User: The target is the endoribonuclease YoeB from Lactobacillales: MSQWIIIPHKLVKRDDIPKLEQASLKEDFNEIVAILKENPYSRVRRMEKLNPKNREIYSMRINVQHRVVYTIDKKQKLVKIWSAWSHYEQRVPKK

The starting design is an 89-residue minibinder: EEYDYIDSFLDFFETNTGKNFLDLIKEWLKENGFDDFVKLVEELEKKSPEERIEALNSIMSYLRRNIEDDDELAFLMFIVAEVMEEFEQ

In silico complex, binder last:
Amino acid sequence: MSQWIIIPHKLVKRDDIPKLEQASLKEDFNEIVAILKENPYSRVRRMEKLNPKNREIYSMRINVQHRVVYTIDKKQKLVKIWSAWSHYEQRVPKK
Amino acid sequence: EEYDYIDSFLDFFETNTGKNFLDLIKEWLKENGFDDFVKLVEELEKKSPEERIEALNSIMSYLRRNIEDDDELAFLMFIVAEVMEEFEQ
Repeated sequence: MSQWIIIPHKLVKRDDIPKLEQASLKEDFNEIVAILKENPYSRVRRMEKLNPKNREIYSMRINVQHRVVYTIDKKQKLVKIWSAWSHYEQRVPKK
Repeated sequence: EEYDYIDSFLDFFETNTGKNFLDLIKEWLKENGFDDFVKLVEELEKKSPEERIEALNSIMSYLRRNIEDDDELAFLMFIVAEVMEEFEQ
């Protein structure tokens, strides 16, 4: 078990990905997924931890307008992508 | 296609409005050959909130050891995450 498992929030699959395809940004999204599968702590694509920092929510830029917002479960080597197009605040864990 | 199981489940979920979410998960799993996982979901329903968190982590570890297909594994991990969110409401 050497690779991270990447899962989408249901709205990422149903809303965000189709919008990225229409905007010709699916390849950039796919590149980010490949990076996350290898190491979600990679400091690429302007990776940052979002405020407030204690929520442990991360982002990587697709472009200047859009970003992949994700959380990391180290124990299970699992990454959940919560947003790739719209505002993320209503989707992410509330803890 | 990437995440085909998730698409199939979401299509099923969206066409079965008004039903209990956990019942829909179990129904879909039975229809698609995941009968062993249905038993795990049923056992979770019987546990206390604290016991569920530990049991869900054990289920995820089990899945990583026993599911060889990456798309199937990603789908089952997605389902575990959705079940956890349902119990947290």

What is the site like?

Model: The target's strands offer nonpolar Ile5, Ile7, Pro8 and Leu78, alongside polar Gln3 and Gln76 and positively charged Lys10, Lys13, Arg14, Lys75 and Lys80. The binder meets them mainly with helices 1, 4 and 5. All structures and binding changes here are computed, not measured.

User: What does the binder mutant Leu10Ile/Asn57Asp do?

Model: Leu10 in helix 1 lies against target Lys10 and Arg14, and Asn57 in helix 4 hydrogen-bonds through its backbone to target Gln76. Predicted binding is about the same, so the start remains the running best. Asp57 gains a salt bridge to target Lys75 but nears the target's like-charged Asp73, while binder Asp7, Ile10 and Asp11 lose contacts with target Arg14. Gains and losses may cancel.

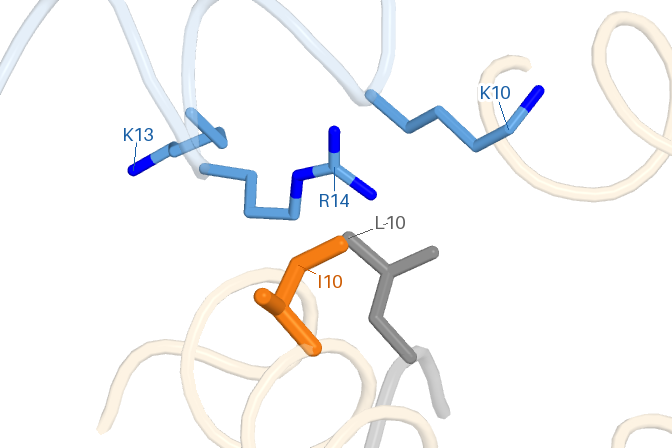
Leu10Ile, with the old side chain gray, the new one orange, and target Lys10, Lys13 and Arg14 blue. These views use one predicted model apiece and draw its polar contacts as dashes; some don't hold up in repeat predictions, and the text doesn't count them.

User: And Tyr3Lys/Met60Lys?

Model: Loop residue Tyr3 touches target Pro8 and hydrogen-bonds to the target's Ile6 backbone, while Met60 in helix 4 rests on target Gln76 and Leu78. The pair is predicted to diminish binding sharply. No reliable complex emerges, so it is only a guess that charge disrupts the packing at position 60.

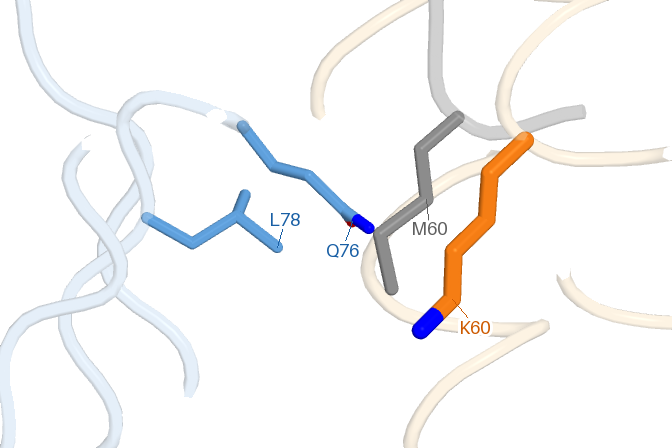
Met60Lys beside target Gln76 and Leu78.

User: What about Tyr3Met/Asp7Asn?

Model: Along with Tyr3, this replaces helix 1's Asp7, which forms salt bridges with target Lys13 and Arg14. Predicted binding falls steeply, and the binder's placement is uncertain. Losing a negative charge beside that basic pair could contribute.

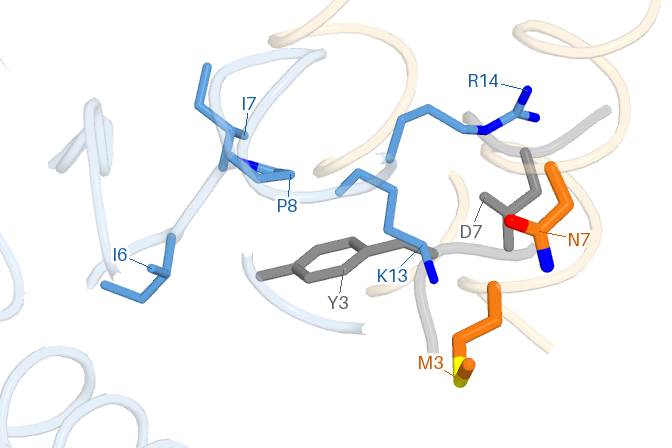
Tyr3Met/Asp7Asn laid onto the earlier pose, near target Ile6, Pro8, Lys13 and Arg14.

User: How does Ile6Leu/Asp70Ile fare?

Model: Binder Ile6 in helix 1 contacts target Pro8, and Asp70 in helix 5 grazes target Gln3. This mutant is predicted to diminish binding, and there is no dependable structure to explain why.

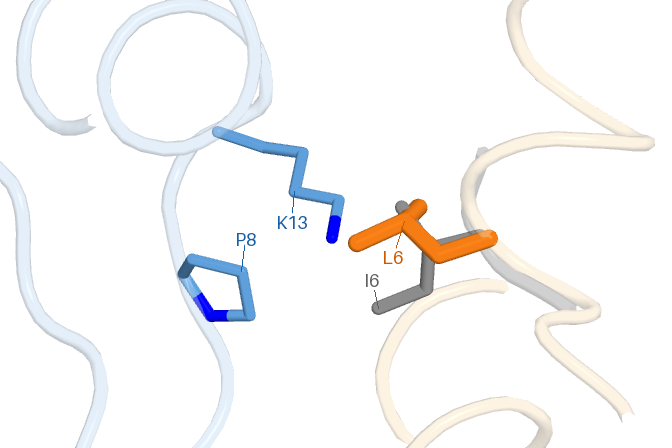
Ile6Leu beside target Pro8 and Lys13.

User: What happens with Tyr3Gly/Leu10Gln/Arg64Trp?

Model: Tyr3 sits by target Pro8, Leu10 by target Lys10 and Arg14, and helix 4's Arg64 hydrogen-bonds to the target backbone at Gln3, Gln76 and Lys77. A large loss of binding is predicted, with no clear docking. Tryptophan probably cannot reproduce arginine's spread of hydrogen bonds, though any of these mutations could matter.

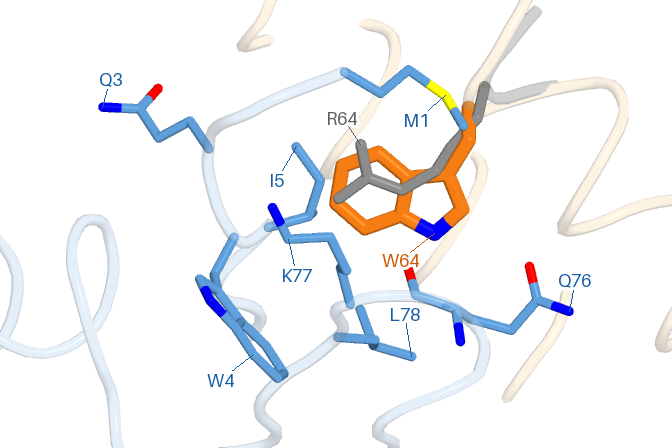
Arg64Trp overlaid on the earlier pose, near target Gln3, Gln76 and Lys77.

User: And Asp71Glu/Ala81Glu?

Model: In helix 5, Asp71 makes no lasting target contact, and Ala81 only brushes target Ile7 and Lys80. The pair is predicted to boost binding and becomes the running best. Glu81 packs against both of those residues and forms a salt bridge with the lysine, while binder Asp70 gains contact with target Ile5. Glutamate's reach and charge plausibly explain the gain, though its effect is not isolated.

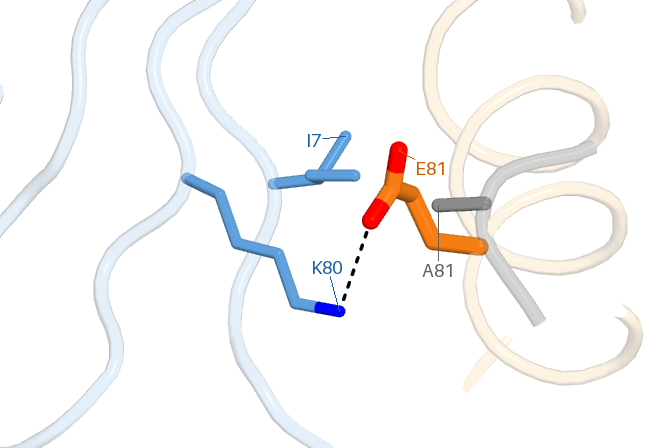
Ala81Glu beside target Ile7 and Lys80.

User: What does Ile6Glu/Ser61Gln/Arg64Val do?

Model: Binder Ile6 now touches target Pro8 and Lys13, Ser61 hydrogen-bonds to target Gln76, and Arg64 bonds to the target backbone at Gln3 and Gln76. Predicted binding drops greatly, leaving no trustworthy pose. Valine's side chain cannot donate hydrogen bonds, which is one possible cause.

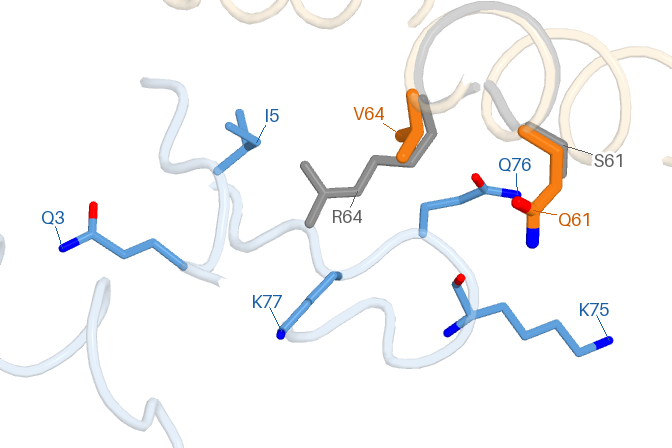
Ser61Gln/Arg64Val laid onto the earlier pose, near target Gln3, Gln76 and Lys77.

User: How about Tyr3Lys/Leu10Ile/Asn57Asp?

Model: In the running best, Tyr3 has no stable target contact, Leu10 lies against target Lys10, Lys13 and Arg14, and Asn57 keeps its backbone bond to target Gln76. Together the mutations are predicted to boost binding, and all are carried forward. Lys3 stays off the target and Ile10 preserves the packing. Asp57 adds a salt bridge to target Lys75 and a hydrogen bond to target Gln76, perhaps outweighing repulsion from target Asp73. Since Leu10Ile/Asn57Asp was neutral earlier, the gain may depend on Lys3 or the altered helix 5.

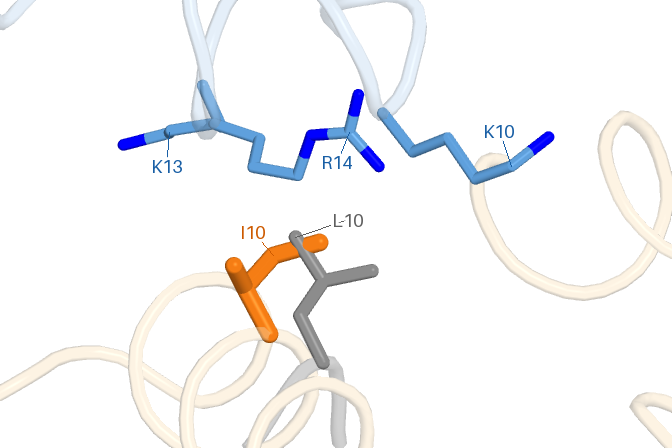
Leu10Ile among target Lys10, Lys13 and Arg14.

User: What comes of Ile10Asp/Glu14Trp?

Model: Ile10 packs against that same basic cluster, and Glu14, also in helix 1, against target Arg14. The mutant is predicted to diminish binding severely, and its placement is unresolved. Aspartate may suit the nonpolar stems of those side chains poorly, and tryptophan removes a complementary charge.

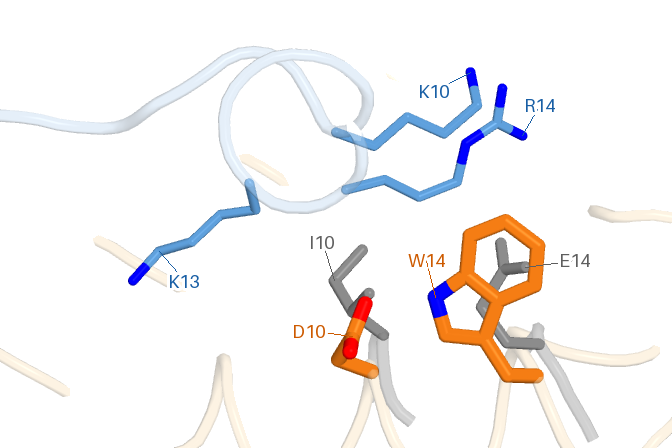
Ile10Asp/Glu14Trp overlaid on the earlier pose, near target Lys10, Lys13 and Arg14.

User: And Met60Val/Glu82Asp?

Model: Met60 rests on target Gln76, while helix 5's Glu82 holds target Lys10 through packing, a salt bridge and a bond to its backbone. Much weaker binding is predicted, without a reliable complex. Both replacements are shorter and may not reach their partners.

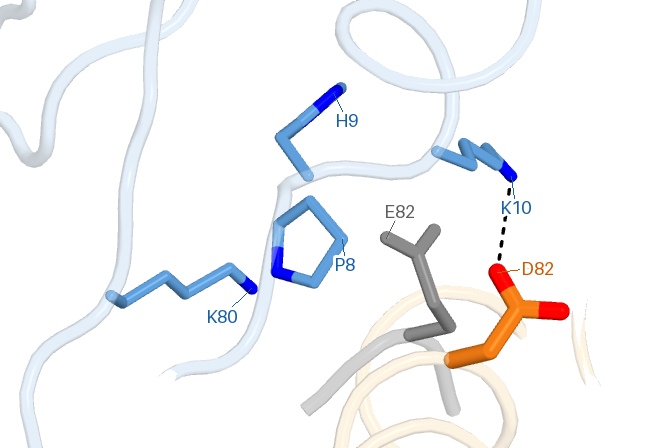
Glu82Asp near target Pro8, His9, Lys10 and Lys80.

User: What about Glu1Asn/Ser8Arg?

Model: Neither Glu1 at the chain's start nor Ser8 in helix 1 consistently touches the target. The pair is predicted to boost binding, giving a new running best. The new residues make no steady contact either, so the interface does not explain the gain.

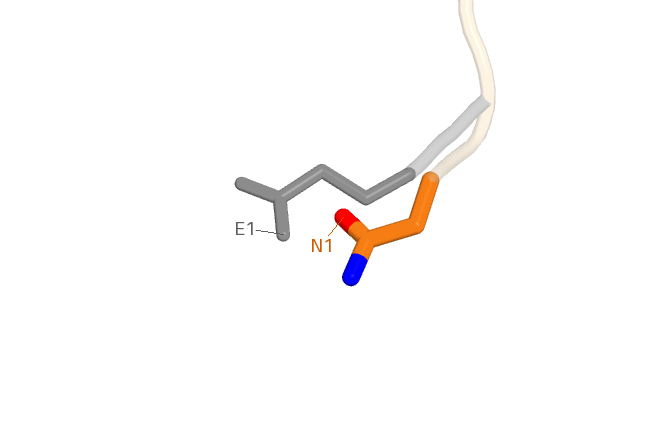
Glu1Asn, with no target residue close enough to draw.

User: How does Ile53Leu/Ala74Leu/Met77Phe do?

Model: Ile53 in helix 4 is off the interface. In helix 5, Ala74 skims target Ile5, Ile6 and Ile7, and Met77 covers target Ile5, Ile7 and Leu78. Predicted binding is greatly diminished. Leu74 meets target Ile7, but Phe77 loses target Leu78, and hydrogen bonds from binder Ser61 and Arg64 disappear. Extra bulk at position 74 may shift the binder, at a cost that new salt bridges elsewhere do not repay.

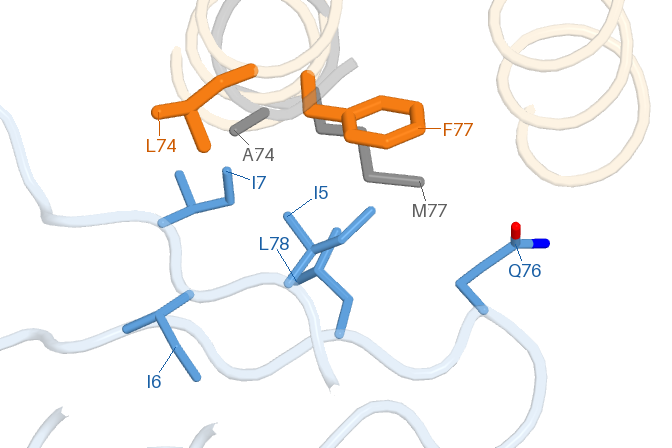
Ala74Leu/Met77Phe beside target Ile5, Ile6, Ile7 and Leu78.

User: And Asp70Glu/Val80Ala?

Model: Asp70 touches target Ile5, while Val80 in the same helix has no regular target partner. Predicted binding hardly moves, so the running best stands. Glu70 keeps the same charge and contact, which may be why.

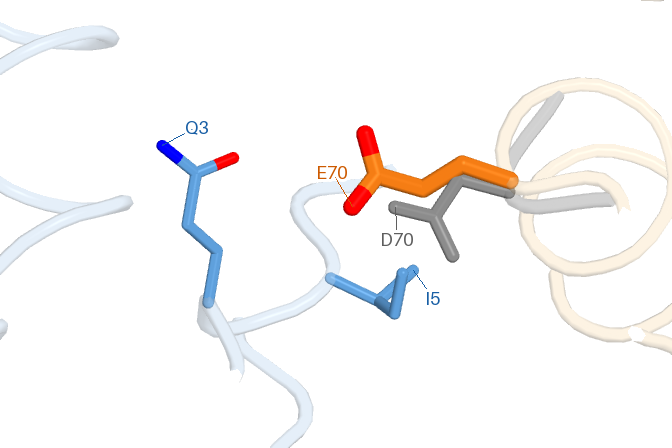
Asp70Glu beside target Gln3 and Ile5.

User: What does Met77Phe/Met84Lys do?

Model: Met77 covers the target's nonpolar strand patch, and Met84, further along helix 5, lies outside the interface. This pair is predicted to diminish binding sharply. With no credible pose the cause is unclear, although Met77Phe has now appeared in both this loss and an earlier one.

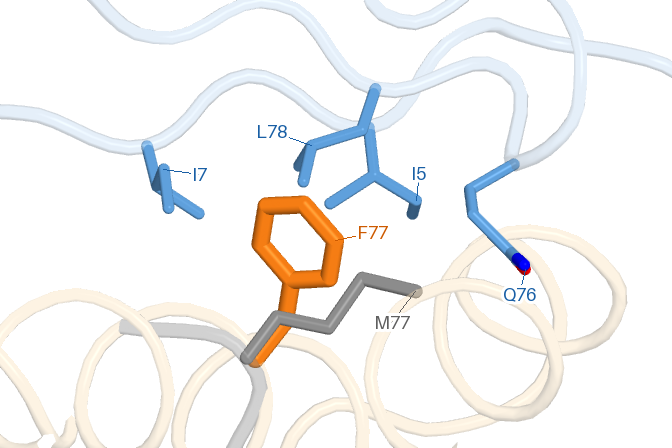
Met77Phe laid onto the earlier pose, near target Ile5, Ile7 and Leu78.

User: How about Ile25Ser/Trp28Phe/Ala74Leu?

Model: Ile25 and Trp28 in helix 2 lack steady target contacts, and Ala74 lightly meets target Ile5 through Ile7. A steep fall in binding is predicted. Leu74 only grazes the strand, and binder Ser61 and Arg64 again lose hydrogen bonds. That repeated pattern suggests position 74 needs a small residue.

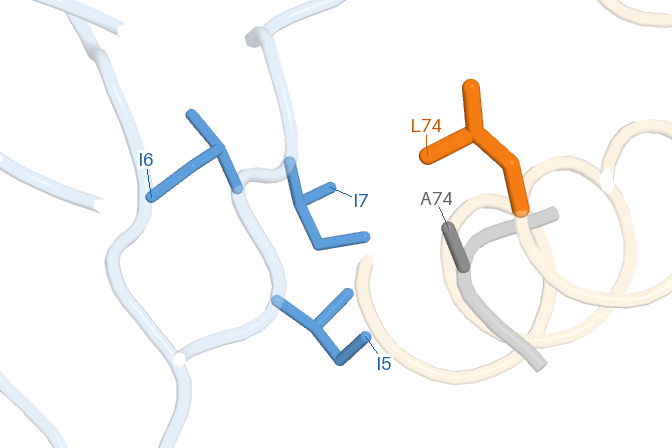
Ala74Leu beside target Ile5, Ile6 and Ile7.

User: And Phe13Met/Ile25Ser/Asp70Glu?

Model: Phe13 in helix 1 brushes target Lys10 and Arg14, Ile25 is off the interface, and Asp70 touches target Ile5. The mutant is predicted to boost binding and becomes the running best. Met13 and Ser25 have no stable target contacts, while Glu70 adds a hydrogen bond to target Gln3. Its longer reach may help, but Asp70Glu was neutral alongside Val80Ala, so the accompanying mutations probably matter.

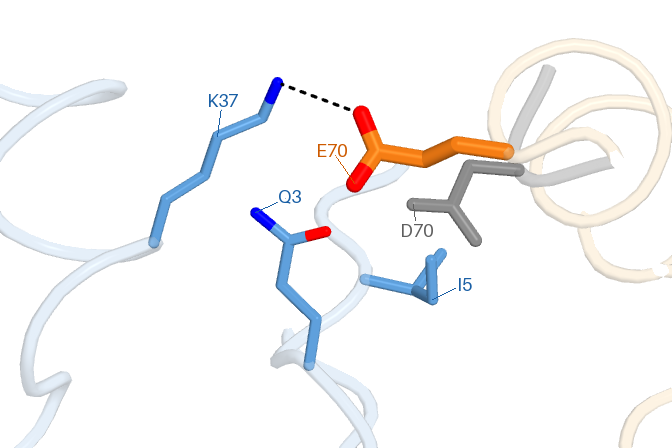
Asp70Glu near target Gln3, Ile5 and Lys37.

User: What happens with Leu76Phe/Met84Lys?

Model: Both positions are in helix 5, without persistent target contact. The pair is predicted to diminish binding. Neither new residue engages the target, but binder Met77 shifts from target Ile5 to Ile7, hinting at an indirect effect on how the helix sits.

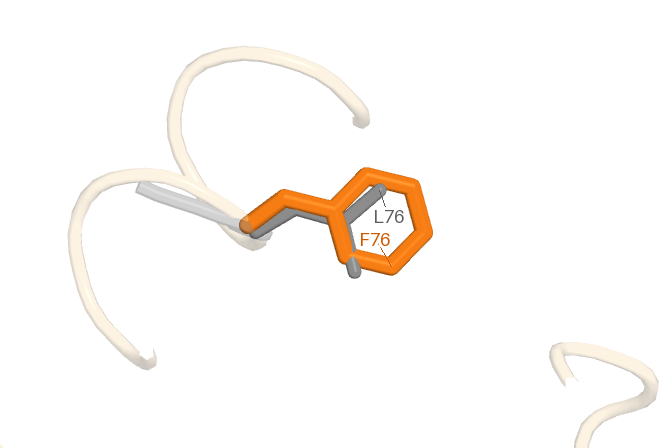
Leu76Phe, with no target residue near enough to show.

User: And Met60Tyr/Met77Tyr?

Model: Met60 rests on target Gln76, and Met77 on target Ile5. Predicted binding is essentially unchanged, so neither mutation is kept. Tyr60 retains its partner and Tyr77 also reaches target Ile7 and Leu78, but binder Asp57 and Ser61 lose hydrogen bonds to target Gln76. Broader packing may offset the lost bonds.

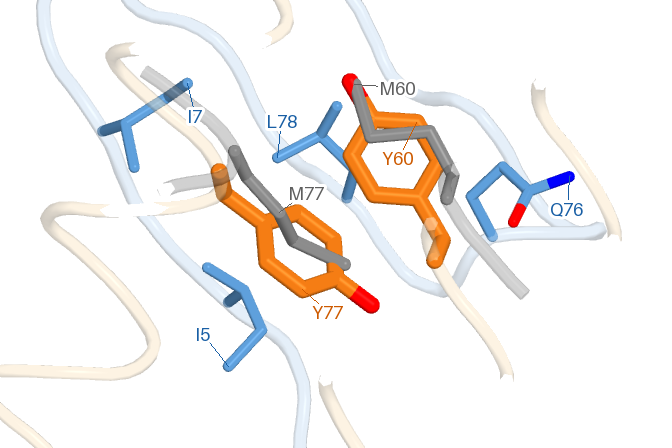
Met60Tyr/Met77Tyr beside target Ile5, Ile7, Gln76 and Leu78.

User: Which design is best overall?

Model: It carries Glu1Asn/Tyr3Lys/Ser8Arg/Leu10Ile/Phe13Met/Ile25Ser/Asn57Asp/Asp70Glu/Asp71Glu/Ala81Glu. It has a confidently modelled interface and is predicted to bind far better than the start.

Its sequence is: NEKDYIDRFIDFMETNTGKNFLDLSKEWLKENGFDDFVKLVEELEKKSPEERIEALDSIMSYLRRNIEDEEELAFLMFIVEEVMEEFEQ

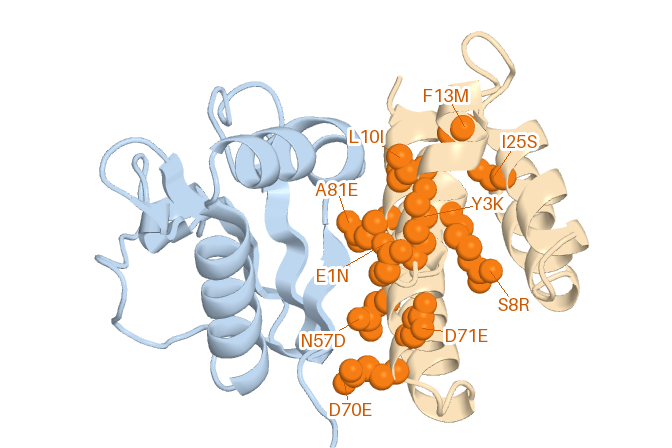
The final complex, with the target pale blue, the binder pale orange and side chains that differ from the start as orange spheres.

User: So what does this target want from a binder?

Model: The predictions favor acidic side chains around a nonpolar center. Binder Asp4 and Asp7 pair with target Lys13, Glu14 with target Arg14, Asp57 with target Lys75, Glu81 with target Lys80, and Glu82 with target Lys10. Binder Ile6, Leu73, Met77 and Phe78 cover the target's Ile5, Ile7 and Pro8, while binder Ile10 supplies nonpolar packing against target Lys10 and Arg14.

They also favor hydrogen bonds from binder Asp57, Ser61, Arg64 and Glu70 around target Gln3 and Gln76. Methionine suits binder positions 60 and 77, and tyrosine at both together is tolerated.

The mutants with predicted losses suggest avoiding bulk at binder position 74, polar residues at 10, shorter side chains at 60 and 82, lysine at 60 or 84, phenylalanine at 77, and replacement of Ile6, Asp7 or Arg64. Each of those changes came with others, so these cautions remain inferences.